The target is a DUF6716 putative glycosyltransferase from Streptosporangiaceae, possibly a single domain of it: MTRLLAVADSDSYLKWAAGLLDATPEDWVTDLAVVRTPITPSAAQIASAVSGTRAQGEALPPVLTARQLRRAVERFRPDAVLLACTGPVVDALAAETLAGLRPRPVLVSGLPGISVPATEKAWLFRSGCDLFVVHSGREVAEFSEIGARLGGGGAVALARLPYLDLLPREPAAHGAGVRDRVVFATQA

The starting design is a 67-residue minibinder: MSEPEVLAVIYLDDEDDDDYPPLYFYYTDEGGRRHAAVEDADGRVLYLPPVADEAEARRAVAEYRRR

Folding the sequences together gives this model.
Amino acid sequence: MTRLLAVADSDSYLKWAAGLLDATPEDWVTDLAVVRTPITPSAAQIASAVSGTRAQGEALPPVLTARQLRRAVERFRPDAVLLACTGPVVDALAAETLAGLRPRPVLVSGLPGISVPATEKAWLFRSGCDLFVVHSGREVAEFSEIGARLGGGGAVALARLPYLDLLPREPAAHGAGVRDRVVFATQA
Amino acid sequence: MSEPEVLAVIYLDDEDDDDYPPLYFYYTDEGGRRHAAVEDADGRVLYLPPVADEAEARRAVAEYRRR
């Protein structure tokens, strides 16, 4: 049974994360938290962002410091952590807060909307993650090209419904994996 | 008006006695003004006065820590 924890740092990312969790298979165990930063959404914004999604519950997603988030990850024992955060926060969480976990969860990052043209900065902040999810074939191509040029870690994947039936058993190869998934997602 | 954004997480040092040291931030507010912020020992965010750039943010955070 797959266990997924999503973490968001802002209103836009929180809405995105809630929507992605809503698209996961129903037999997954999921949870959602907010990491505290100077841009943390208000309680009203959090309530609005999860309203009508599976993440809506009796209590709002908690707002956690980095230390509290580390403990929550240790307690929840996720197979994957979605870092739905601004780039610098993704970088800090992947490099510091979540470093050294055993077993190590798959770290997933991405952007809340279509981001073209792709930028090296967006990729570099998220290069400590294992998977970088995007929303269009153009983004897959552009970020894969950036990753190939700069090196570093994660696979680029197209986020489509349901989100986690797209987790590759191996990182997507540049070009081949991208083309297959883009063709499937965009043949309308 | 622009959306608030964390522009950088600031690291000051490698203090040995703390797992998961507090985070320090350089960010923009809703008006596009740039600030530093610090996380205190209780996990609260202290918002520092506006700064011109990241170098000023780093100095402000360093000064706060020395207190």

The site on the target includes loop residues Asp9, Ser10, Arg36 to Ile39, Thr65 and Thr86, and helical residues Asp11, Ser12, Gln45, Arg67, Pro88, Val89, Ala92, Glu96 and Phe125. All structures and effects here come from computation, not from experiment. Each mutant is compared with the baseline, the best design so far.

## Mutant 1

Problem: What happens when the binder's strands take Phe25 to Arg and Ala37 to Gly?

Solution: The pair is predicted to destabilize the complex greatly, and no reliable binding pose emerges. Phe25 rested on target Thr37 and Pro38, and Ala37 also met Pro38. A charge and a missing methyl probably suit this largely nonpolar patch poorly, though their effects cannot be separated.

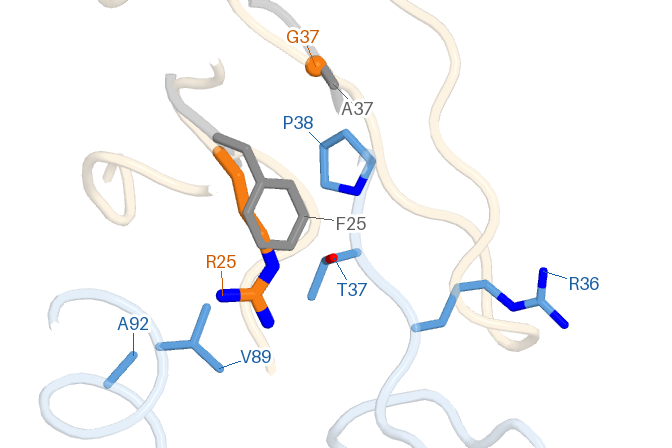
Phe25 to Arg and Ala37 to Gly, overlaid on the earlier pose near target Thr37 and Pro38, with old side chains gray, new ones orange and target residues blue. Throughout, dashed lines are the polar contacts of just the one model drawn; the text counts only contacts that most of the models share.

## Mutant 2

Problem: How does the binder's first strand respond to Val6 to Ser and Val9 to Ile?

Solution: This mutant comes out far behind in the prediction, with no trustworthy pose. Val6 touched target Ile39, Pro88 and Val89, while Val9 touched Pro88 and Ala92. Serine may be too small and polar for this hydrophobic surface, or isoleucine too bulky at position 9.

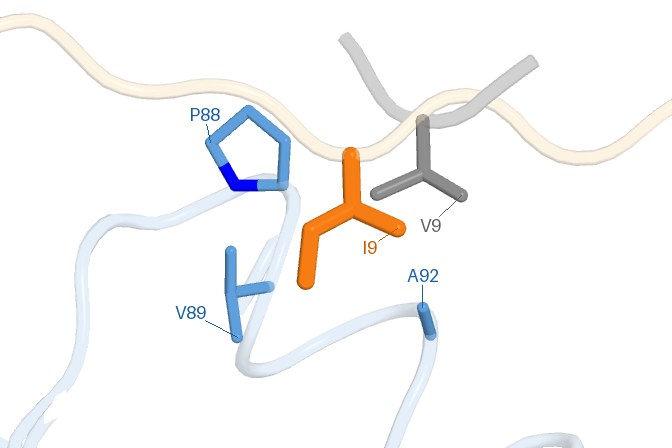
Val9 to Ile, overlaid on the earlier pose beside target Pro88, Val89 and Ala92.

## Mutant 3

Problem: What does Glu39 to Ala do in the binder's third strand?

Solution: It is expected to enhance affinity and joins the baseline. Glutamate lay against target Thr65, whereas alanine has no consistent partner. Elsewhere, binder Glu3 gains hydrogen bonds to the backbone of target Asp11 and Ser12, while binder Tyr20 loses its bond to target Arg70 and binder Leu23 leaves target Ala66. Removing the acid may let the binder settle differently.

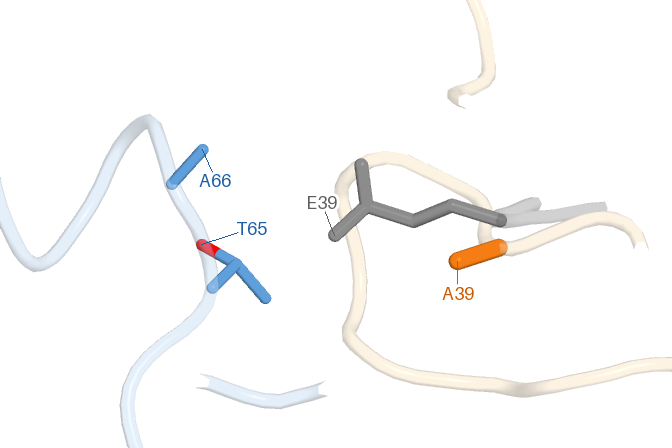
Glu39 to Ala near target Thr65 and Ala66.

## Mutant 4

Problem: What follows from Tyr27 to Val in the binder's second strand?

Solution: The mutation is computed to be strongly unfavorable. Tyrosine now covers target Pro38 and Ile39, but valine reaches only Pro38, and binder Glu3 loses its hydrogen bonds. The ring's reach seems to help position the binder.

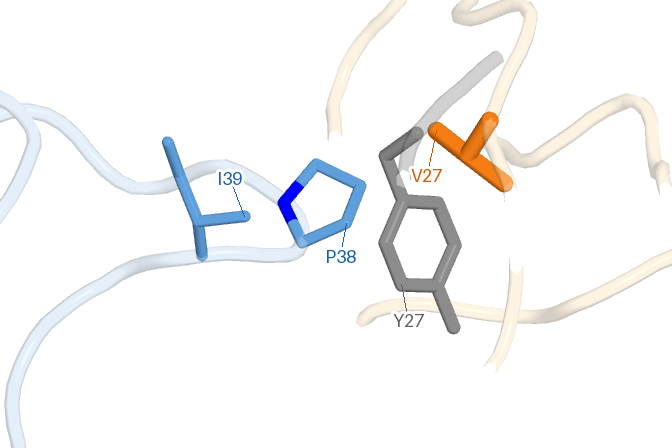
Tyr27 to Val beside target Pro38 and Ile39.

## Mutant 5

Problem: How does Tyr11 to His, in a binder loop, compare?

Solution: Predicted affinity is essentially unchanged, so the baseline stands. Tyrosine leans on target Glu96, and histidine hydrogen-bonds to it instead. A new polar bond need not be a gain, since it replaces bonds to water.

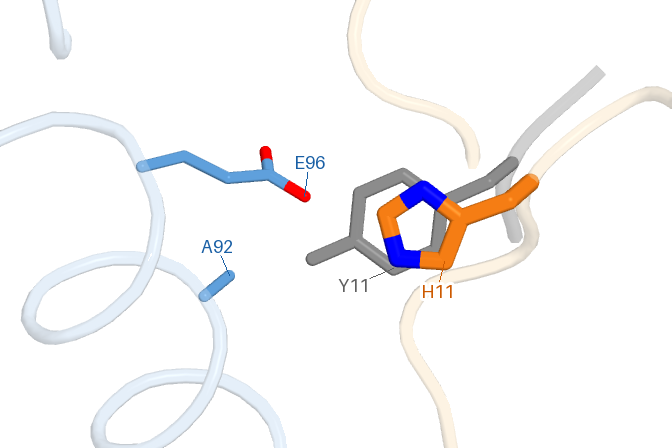
Tyr11 to His near target Ala92 and Glu96.

## Mutant 6

Problem: What comes of combining Val6 to Ile and Ala39 to Gln in the binder's strands?

Solution: The pair is predicted to stabilize the complex, and both mutations are kept. Ile6 retains valine's hydrophobic partners and adds target Thr37. Gln39 lies along target Arg36 and hydrogen-bonds to its backbone, while binder Val45 loses touch with that arginine. Either mutation could supply the gain.

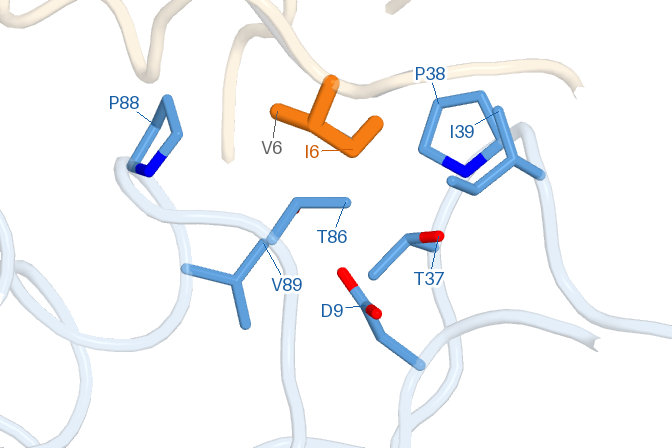
Val6 to Ile among target Thr37, Ile39, Pro88 and Val89.

## Mutant 7

Problem: What if the binder's N-terminal loop takes Ser2 to Arg and Glu3 to Arg?

Solution: A large reduction in affinity is expected. Position 2 has no regular partner either way. Glu3 hydrogen-bonded to target Ser12 and the backbone of Asp11 and Ser12, whereas Arg3 only grazes Ser12. A carboxylate can accept bonds from backbone NH groups and arginine's side chain cannot, which probably explains the loss.

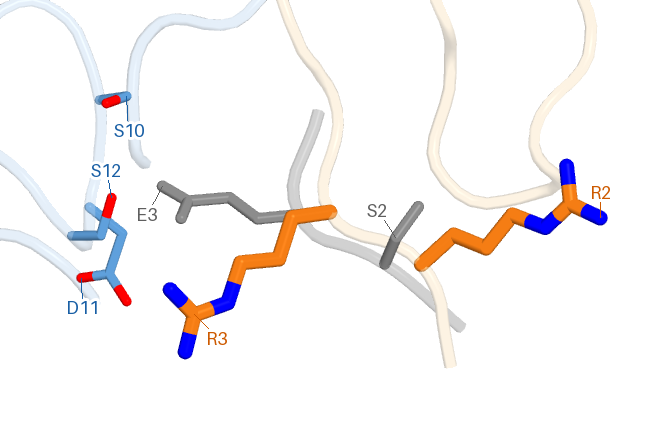
Ser2 to Arg and Glu3 to Arg near target Ser10, Asp11 and Ser12.

## Mutant 8

Problem: How does the binder fare with Tyr11 to Leu?

Solution: It comes out behind in the prediction. Leucine still touches target Glu96, but binder Glu3 loses its hydrogen bonds, and new contacts, including a salt bridge from binder Asp18 to target Arg67, do not compensate. Since histidine is tolerated, a polar ring may suit this acidic neighbor better.

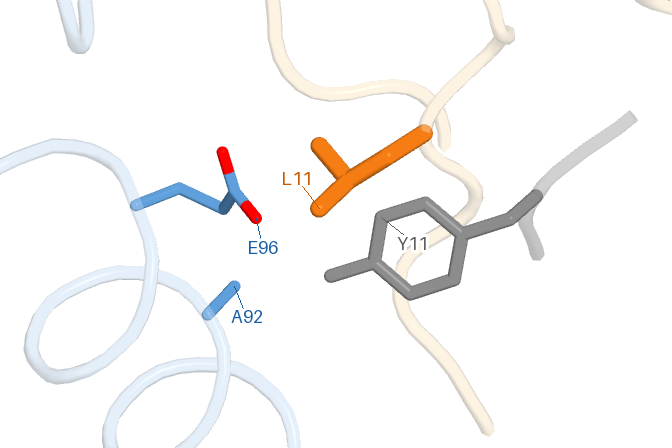
Tyr11 to Leu near target Ala92 and Glu96.

## Mutant 9

Problem: What is the effect of Tyr27 to Asn with Val45 to Ile, in a binder strand and loop?

Solution: Together they are computed to be unfavorable. Ile45 extends valine's contact with target Pro38 to Arg36 and Thr37. Asn27, however, misses target Ile39, and the bonds from binder Glu3 disappear. The resemblance to Tyr27 to Val points to the lost ring.

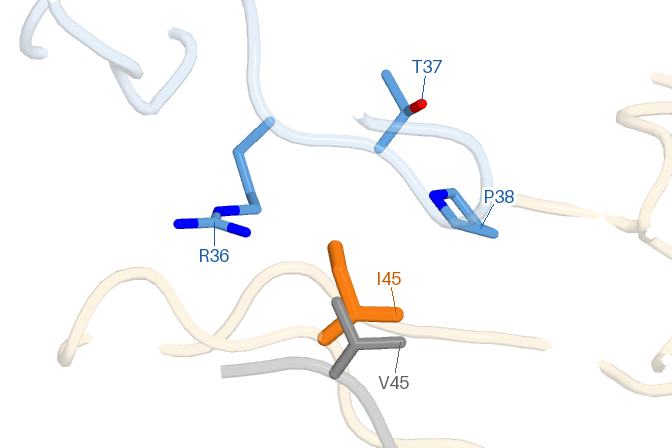
Val45 to Ile beside target Arg36, Thr37 and Pro38.

## Mutant 10

Problem: What do Glu5 to Lys and Tyr27 to Phe do in the binder's strands?

Solution: The prediction is about level, and neither is kept. Position 5 only brushes target Ile39 and Thr86 with either charge. Phe27 still spans target Pro38 and Ile39, suggesting that the ring matters more than the hydroxyl.

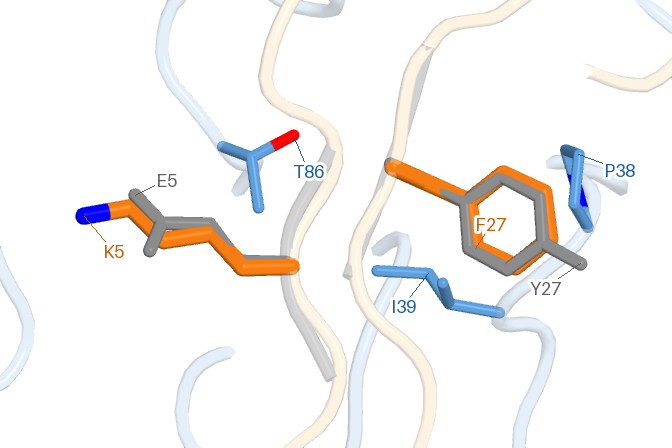
Glu5 to Lys and Tyr27 to Phe near target Pro38, Ile39 and Thr86.

## Mutant 11

Problem: How do Ile6 to Met and Leu7 to Met affect the binder's first strand?

Solution: The pair is computed to be neutral, leaving the baseline in place. Met6 trades target Thr37 for Thr86 while holding Ile39, Pro88 and Val89, and position 7 remains peripheral. Binder Ala37, Val45 and Tyr47 slip off target Pro38 without evident net cost.

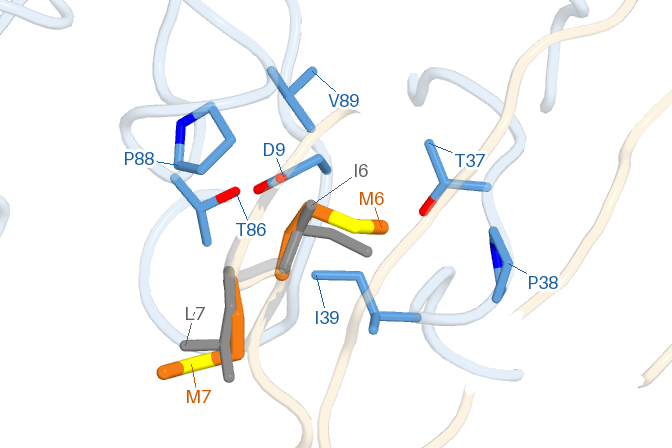
Ile6 to Met and Leu7 to Met near target Ile39, Thr86, Pro88 and Val89.

## Mutant 12

Problem: What about Asp42 to Ile in a binder loop?

Solution: No appreciable change in affinity is expected, and aspartate stays. Both side chains merely skim target Thr65, so the added hydrophobic surface probably has little to bury against.

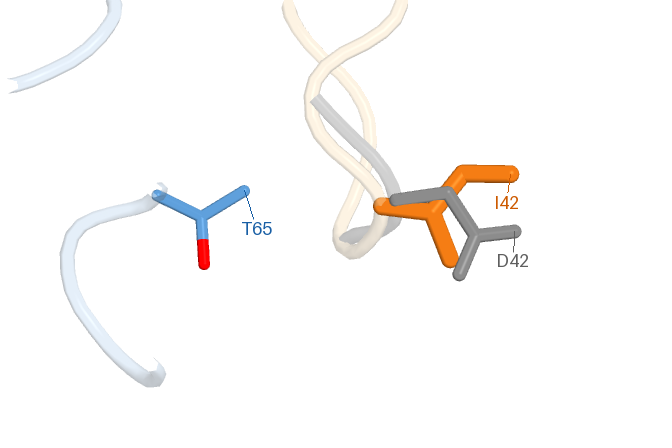
Asp42 to Ile near target Thr65.

## Mutant 13

Problem: What results from Tyr20 to Glu in a binder loop and Pro49 to Ala in its fourth strand?

Solution: This mutant comes out ahead in the prediction and becomes the baseline. Tyr20 rested against target Arg67, and glutamate keeps that contact while adding a salt bridge. Position 49 has no lasting target contact, and binder Val45 and Tyr47 leave target Pro38. Charge pairing is a plausible cause, but Ala49 could contribute indirectly.

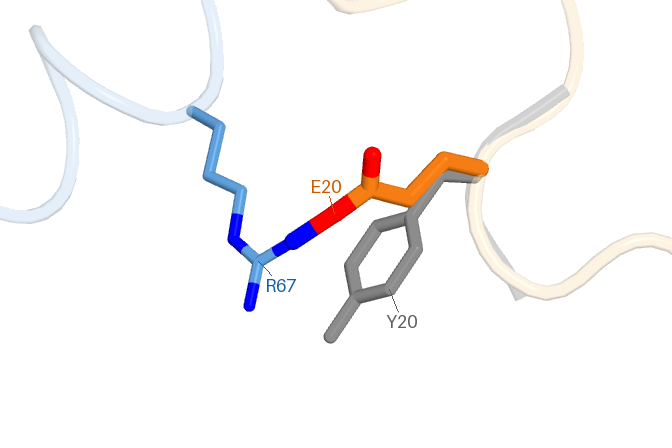
Tyr20 to Glu beside target Arg67.

## Mutant 14

Problem: How does the binder respond to Pro4 to Arg in its N-terminal loop and Gln39 to Asp in its third strand?

Solution: The pair is predicted to destabilize the complex severely. Arg4 keeps proline's contact with target Ile39 and bonds to its backbone. Asp39 replaces glutamine's backbone bond to target Arg36 with a salt bridge. Yet binder Glu3 loses its backbone bonds to target Asp11 and Ser12. Proline's rigidity may have held Glu3 in place, although the acid at 39 could also be responsible.

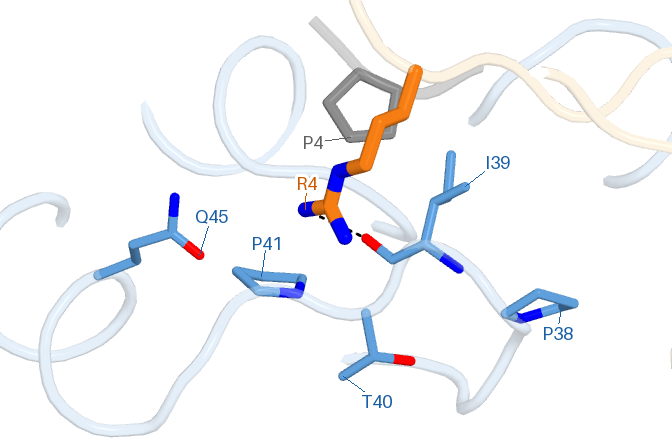
Pro4 to Arg near target Pro38, Ile39 and Gln45.

## Mutant 15

Problem: What happens when the binder combines Tyr11 to His with Gln39 to Phe?

Solution: Predicted affinity stays about the same, and neither is adopted. His11 has only a faint contact with target Glu96. Phe39 gives up the backbone bond to target Arg36 but spreads across Arg36, Thr37 and Pro38, perhaps an even exchange.

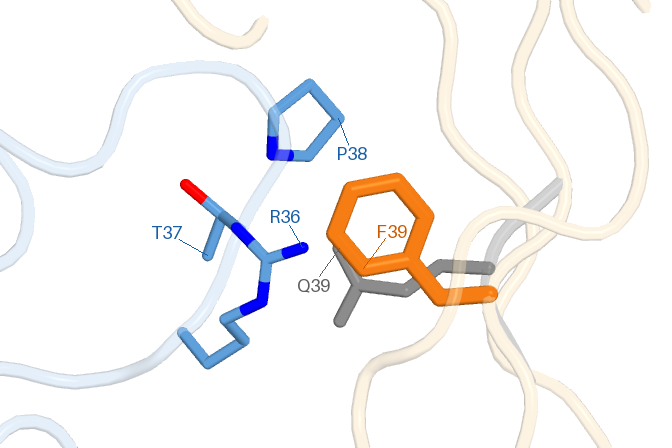
Gln39 to Phe beside target Arg36, Thr37 and Pro38.

## What the target wants

The best design is mutant 13, which carries Val6 to Ile, Tyr20 to Glu, Glu39 to Gln and Pro49 to Ala. It comes out far ahead of the start in the prediction, with a confidently modelled interface.

Its sequence is: MSEPEILAVIYLDDEDDDDEPPLYFYYTDEGGRRHAAVQDADGRVLYLAPVADEAEARRAVAEYRRR

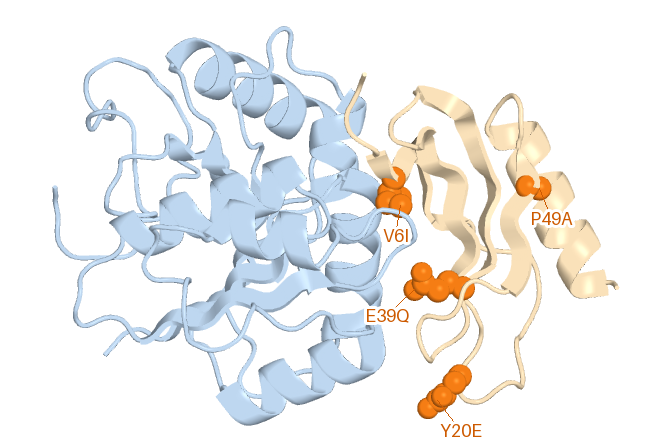
The final complex, with the target pale blue, the binder pale orange and side chains that differ from the start as orange spheres.

The predictions favor a hydrophobic center with polar anchors around it. Binder Phe25 and an aromatic ring at 27 cover target Thr37 to Ile39. Isoleucine or methionine at binder position 6, flanked by Pro4 and Val9, covers target Ile39, Pro88, Val89 and Ala92.

Around that center, the predictions favor binder Glu3 at target Ser10 to Ser12, Glu20 facing target Arg67, tyrosine or histidine at 11 beside target Glu96, and an uncharged residue such as glutamine or phenylalanine at 39 along target Arg36.

They disfavor shrinking the ring at 27 and placing leucine at 11. Evidence from paired mutations also argues against arginine at 3, 4 or 25, serine at 6 and aspartate at 39. Added contacts deserve caution if they displace Glu3, since every mutant seen to lose its backbone hydrogen bonds is expected to bind more weakly.